A Minibinder for Major Surface Protein 3

The binder covered a largely helical surface on major surface protein 3 from Burkholderiaceae, where leucines lay among alanines, glycines and small polar residues, bordered by loops carrying charged side chains. All structures and binding effects described here were computed, not measured in a laboratory.

Target sequence: MTSDDTQKQDAQKPGAGSSQPDLESLNAALSHVDEGVKSGKIAAGAAKGLVFSLVETLGALVGDPDLPQHARSGYEGLLEAARELRAKLEH

Starting binder sequence: SEAERKEYYKLVNRMVNILERMARKDKLETTKGLSPEERERRIEKAKSELRARLDKTEKLFKKDIDAN

Structure prediction before any mutation:
């Protein structure tokens, strides 16, 4: 039995060299936070803090001169989604 | 309470892991021509800044969870 049967992938490279799959995962996580607050599974104060930190972090990433040019629009889109959720939670 | 706190940390961990992965990919892409030491330093700096921002928010949130 080789170690290839463990939870390691075969020697193929990850299919996501860009940030697109990760951006989609973050959008899904934002939606999960929104749903959790609406259903009462996540305290609104906790969600507010999480989203506030996410907005600050995404803003810093967008402003980073090392950010690849083609990744910027994705981060900006996610930042806008986080800002919308933050505004929704502040109501 | 305990269920709300567990769900919060689950989401925080997921978001942190995703953001760190994105930052690593971006830094690897933009540091391709740098020495291995310089590249590692930039990646670690980006990860440290990300964790510091999220940890700050986690400390503020912990009081709200305990108040529930």
């Amino acid at each position: 039995m080789t170690s290839d049967d463990t939870q390691k992938q075969d020697a193929q490279k990850p299919g996501a060299g860009s940030s697109q799959p990760d951006l989609e995962s973050l959008n899904a996580a934002l939606s999960h936070v929104d749903e959790g607050v609406k259903s009462g599974k996540i305290a609104a104060g906790a969600a507010k803090g999480l989203v506030f930190s996410l907005v600050e972090t995404l803003g810093a990433l967008v402003g980073d001169p090392d950010l690849p040019q083609h990744a910027r629009s994705g981060y900006e889109g996610l930042l806008e989604a986080a800002r919308e959720l933050r505004a929704k939670l502040e109501h | 309470s305990e269920a709300e706190r567990k769900e919060y940390y689950k989401l925080v961990n997921r978001m942190v892991n995703i953001l760190e992965r994105m930052a690593r990919k971006d830094k690897l892409e933009t540091t391709k021509g740098l020495s291995p030491e310089e590249r590692e330093r930039r990646i670690e700096k980006a990860k440290s800044e990300l964790r510091a921002r999220l940890d700050k928010t986690e400390k503020l949130f912990k009081k709200d969870i305990d108040a529930n």

The binder had 68 residues arranged in two helices. Each design carried substitutions in the running best, initially the starting sequence, and was compared with it.

1. The first design changed E to W at position 7 and T to W at position 30, both in the binder's first helix. The starting binder could not be placed reliably on the target, so neither old residue had known partners. In this variant, the predicted interaction was weakened. Its placement was also uncertain, and the effects of the two tryptophans could not be separated.

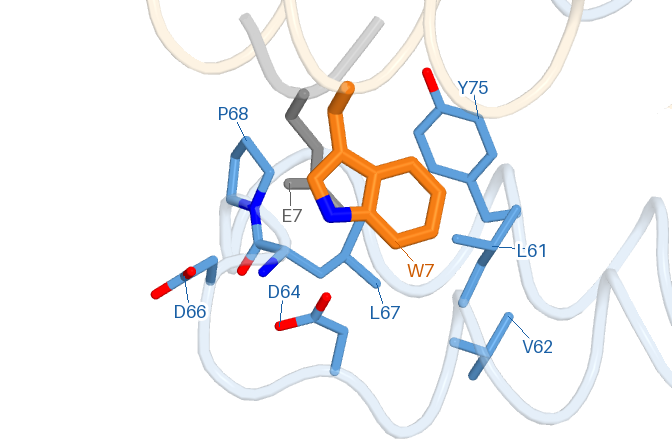
E to W at position 7, with the old binder laid onto the new pose, the old side chain gray, the new one orange, and target residues including D64, P68 and Y75 blue. Throughout, dashed lines are the polar contacts of just the one model drawn; some don't hold up in repeat predictions, and the text doesn't count them.

2. T to V at position 30 replaced a hydroxyl with a methyl group in a side chain whose contacts were unknown. The variant was predicted to be a worse binder than the running best. Since the two residues have nearly the same shape, the hydroxyl may have mattered, although there was no dependable structure to check.

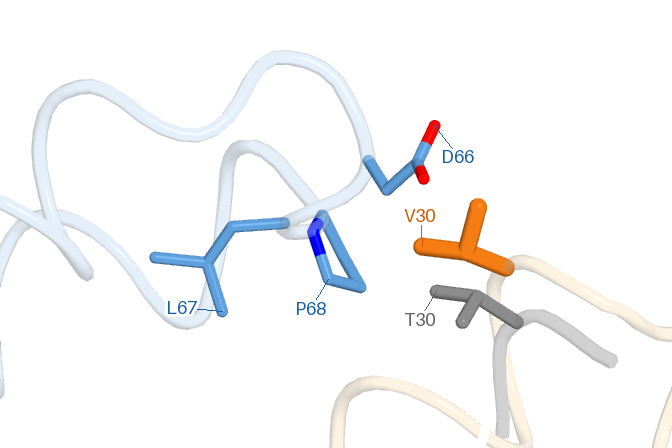
T to V at position 30, with target D66, L67 and P68.

3. This design paired L to Y at position 11, in the first helix, with F to M at position 61, in the second. What the old residues touched was unresolved. The bottom line was poorer predicted binding. The complex remained ill defined, and neither substitution could be blamed individually.

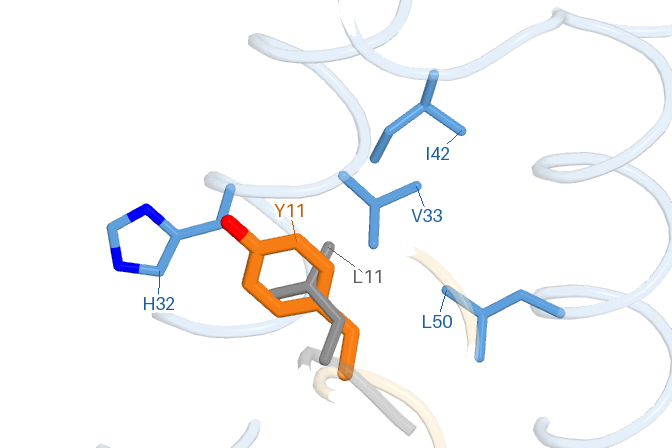
L to Y at position 11, with target H32, V33, I42 and L50.

4. M to Y at position 15 and L to T at position 19 altered hydrophobic residues a turn apart on the first helix, neither with assigned contacts. Together they weakened binding in the calculation. No credible arrangement emerged, but both substitutions added a hydroxyl, which might have disturbed a nonpolar face of the helix.

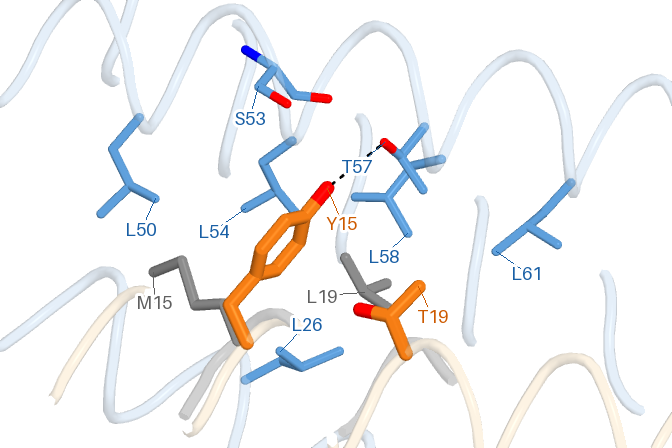
M to Y at position 15 and L to T at position 19, with target residues including L26, L50, L54 and T57.

5. L to W at position 19 came with T to N at position 30, again without a clear view of the original contacts. Applied to this binder, the pair was predicted to be detrimental. The indole's bulk or the loss of threonine could have been responsible, and the model was too uncertain to say.

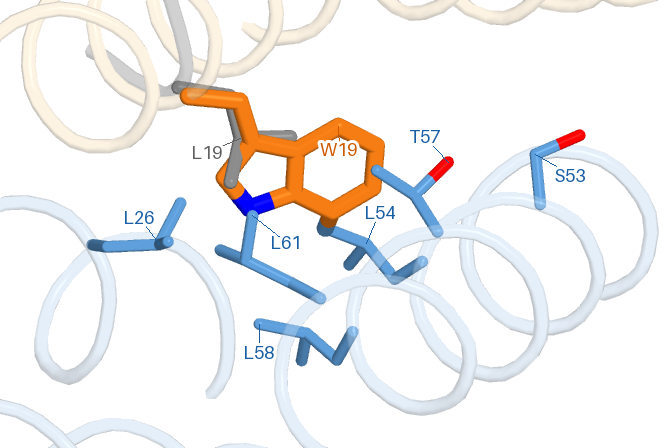
L to W at position 19, with target residues including L26, L54 and T57.

6. R to K at position 53, in the second helix, kept the positive charge of an arginine whose partners were undetermined. In this variant, the computed interaction was weakened. Arginine's longer reach or broader guanidinium group may have been useful, but there were no trustworthy contacts to support that.

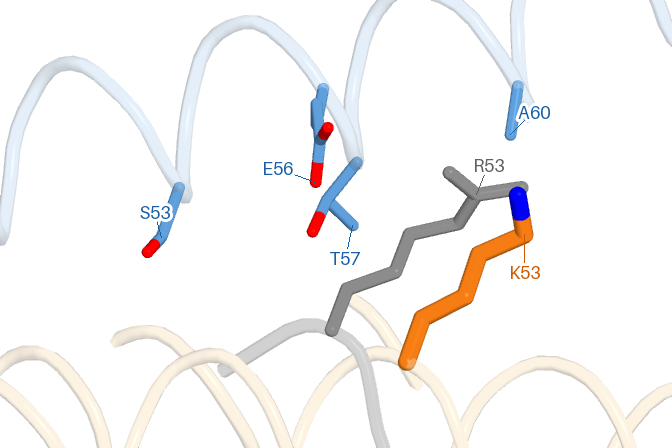
R to K at position 53, with target S53, E56, T57 and A60.

7. D to F at position 26 put an aromatic ring on the first helix in place of a short acid with no established partner. The variant was predicted to bind less well than the running best. It had no settled position either, so a polar role for the aspartate was only an inference.

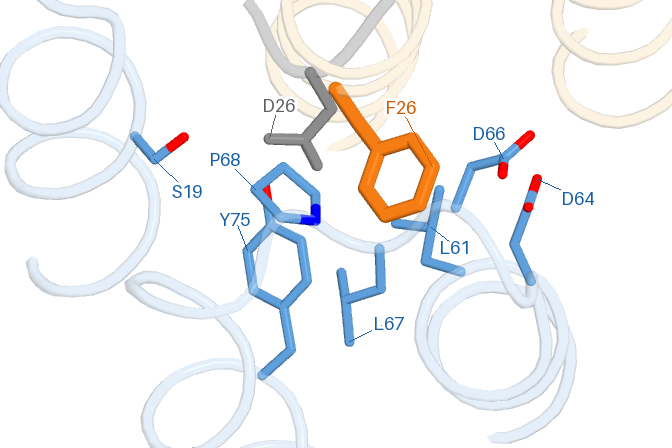
D to F at position 26, with target residues including D64, P68 and Y75.

8. M to F at position 22 and T to K at position 57 changed one residue on each helix, both with undefined surroundings. The net result was poorer modelled binding. With the placement still doubtful, nothing distinguished the effect of the rigid ring from that of the added charge.

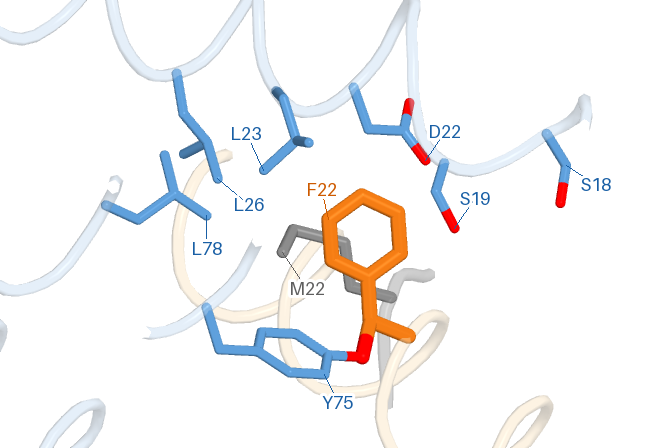
M to F at position 22, with target residues including D22, L23, L26 and Y75.

9. E to D at position 7 and D to V at position 26 shortened one acid and removed another, neither with known contacts. The substitutions weakened predicted binding. The structure offered no explanation, though the result was consistent with design 7, which also made position 26 hydrophobic.

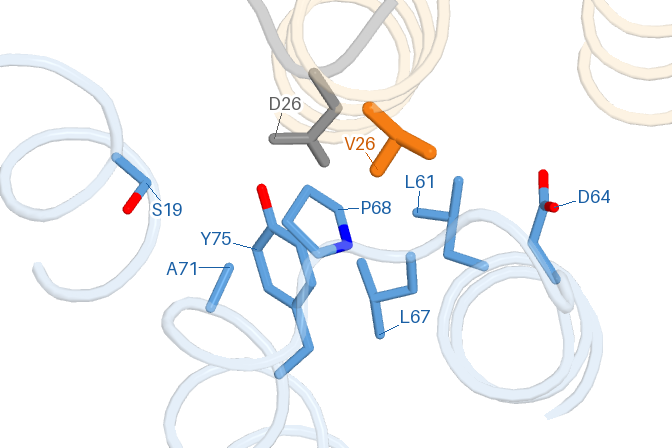
D to V at position 26, with target residues including P68, A71 and Y75.

10. M to L at position 15 exchanged a flexible side chain, whose packing was unknown, for a branched one. This was predicted to be detrimental to binding. No reliable contacts appeared, but since the tyrosine-containing design 4 also lost ground, methionine's slender shape may have suited the site.

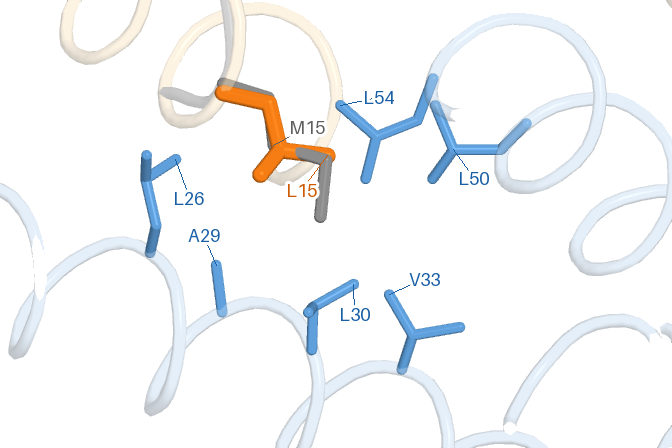
M to L at position 15, with target residues including L26, A29, L50 and L54.

11. L to E at position 11 introduced a negative charge in place of a leucine with unresolved neighbours. In this variant, the predicted interaction was roughly preserved, and the starting sequence remained the running best. A tie between two poorly placed binders was thin evidence that the site tolerated charge.

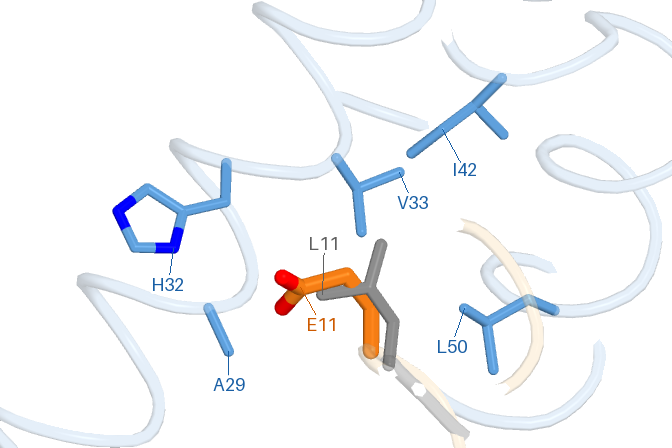
L to E at position 11, with target residues including A29, H32 and V33.

12. L to F at position 54 enlarged a hydrophobic residue on the second helix whose contacts could not be assigned. The variant was predicted to be a far better binder and became the running best. The binder now had a well-defined placement, with its F54 resting against target L50 and S53. The broad ring probably filled space beside the small serine that leucine could not, helping to seat the helices.

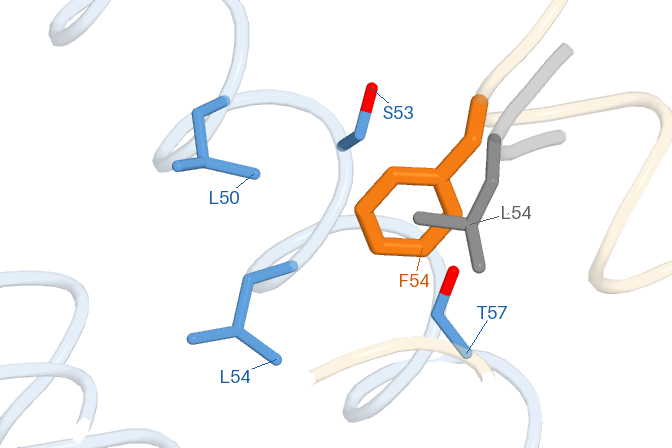
L to F at position 54, with target L50, S53, L54 and T57.

13. K to R at position 27, in the first helix, replaced a lysine that formed salt bridges with D64 and D66 in a target loop. The upshot was poorer predicted binding, so lysine stayed. Arginine kept the bridge to D64 but merely lay against D66, while binder M22 gained contact with target L23. Lysine's compact charged tip seemed the better match for these acids.

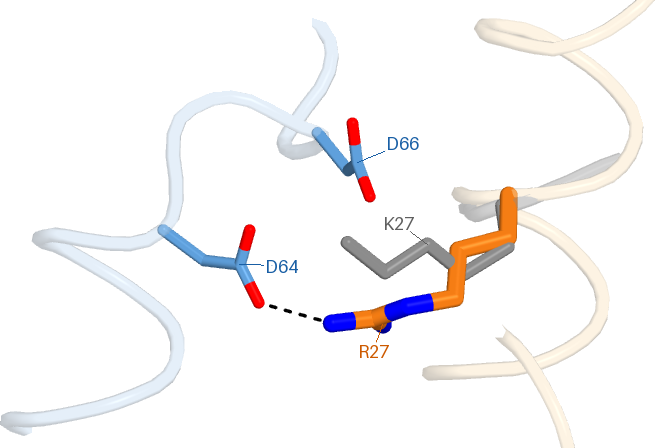
K to R at position 27, with target D64 and D66.

14. E to M at position 4, near the start of the first helix, replaced a glutamate lying against target loop residues K41 and I42. The substitution strengthened computed binding and was carried forward. Methionine retained those contacts and also reached target A43. Despite the nearby lysine, this patch apparently favored nonpolar packing over a negative charge.

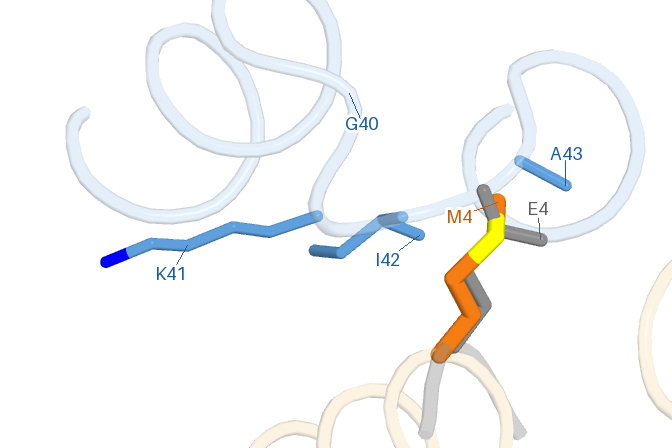
E to M at position 4, with target G40, K41, I42 and A43.

15. This design combined I to T at position 18 with L to I at position 50. The first-helix isoleucine had touched target D22, S25 and L26, and the second-helix leucine target T57. The pair was predicted to be beneficial, and both were kept. Binder T18 still met D22 and L26 but no longer S25, I50 stayed against T57, and binder L11 gained contacts with target A29 and L50. A smaller, more polar residue at position 18 may have let the helix settle better, although neither substitution was tested alone.

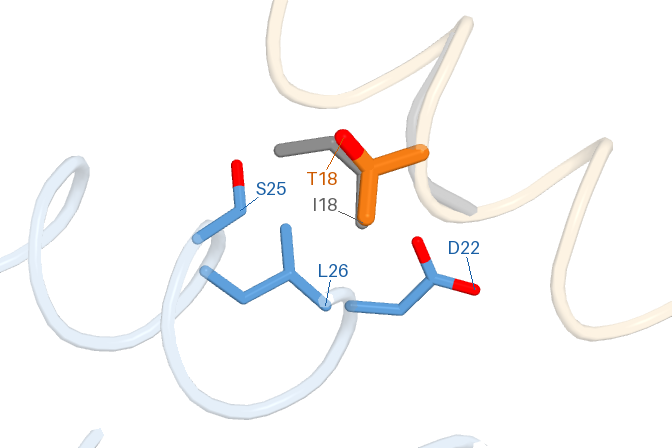
I to T at position 18, with target D22, S25 and L26.

16. T to F at position 18 replaced the threonine that sat against target D22 and L26. In this variant, the modelled interaction was weakened, and threonine was retained. The ring additionally reached target S25, and binder M22 met target L23, but binder L11 and R14 both lost contact with target A29. Bulk here plausibly propped the neighbouring turns away from the target, which also fitted design 15.

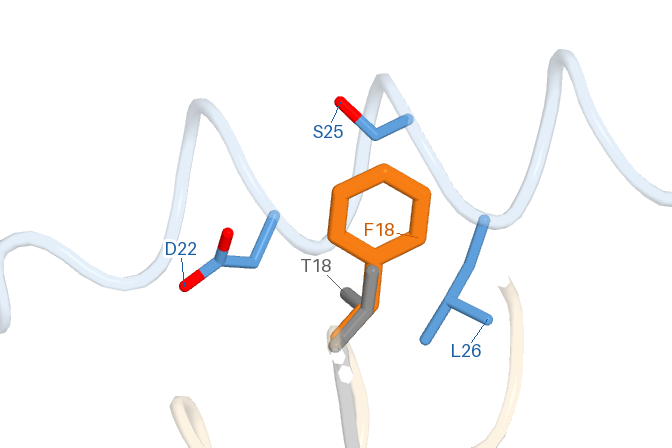
T to F at position 18, with target D22, S25 and L26.

17. V to R at position 12, in the first helix, accompanied F to Y at position 61, in the second. Valine had touched target L50, and phenylalanine had covered target G45 and G49. The variant was predicted to be a better binder than the running best and replaced it. Both new residues kept those contacts, and Y61 also reached target K48. Binder Y8 gained contact with target I42, and binder T57 formed a hydrogen bond to the backbone of target G49. Meanwhile, binder E7 and L11 left target I42, and L11 also left target L50. This end of the interface seemed to have repacked favorably, but the credit could not be divided between the substitutions.

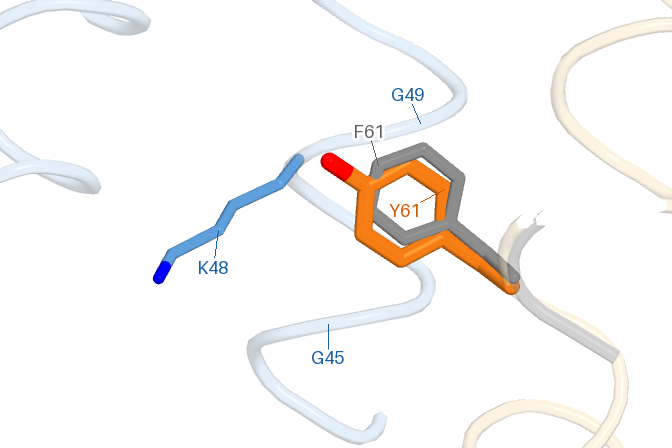
F to Y at position 61, with target G45, K48 and G49.

Design 17 was the best overall, with a confidently modelled interface and far better predicted binding than the start. It differed from the starting binder by carrying M4, R12, T18, I50, F54 and Y61.

Final binder sequence: SEAMRKEYYKLRNRMVNTLERMARKDKLETTKGLSPEERERRIEKAKSEIRARFDKTEKLYKKDIDAN

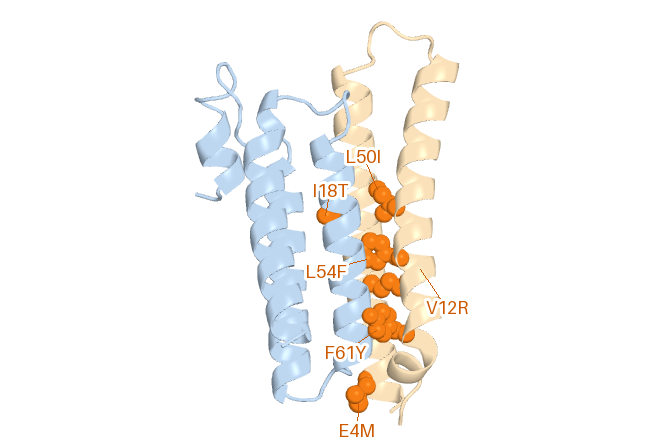
The whole final complex, with the target pale blue, the binder pale orange, and side chains that differ from the start as orange spheres.

The predictions favored a hydrophobic centre, with binder M15, L19, M22 and F54 together covering target L26, L50 and L54. Phenylalanine at binder position 54 had the strongest support, and methionine outperformed leucine at position 15. Toward one end, the models preferred methionine to glutamate at position 4, against the target loop from K41 to A43. They also placed an aromatic ring at position 61 over target G45 and G49, where the absence of side chains exposed the backbone. Y61, R12 and I50, however, were supported only as members of paired substitutions.

Around that centre, the predictions favored well-matched polar side chains. Binder K27 paired with target D64 and D66, binder R42 with D66, and binder R21 and K25 with target D22. Binder D26 hydrogen-bonded to target Y75, and binder T30 to the backbone of target D66, which may explain why designs replacing them fared worse. On this computed evidence, the things to avoid were hydrophobic replacements at positions 26 and 30, a bulky ring in place of the small threonine at position 18, and treating like charges as interchangeable, since the models preferred lysine at position 27 but arginine at position 53.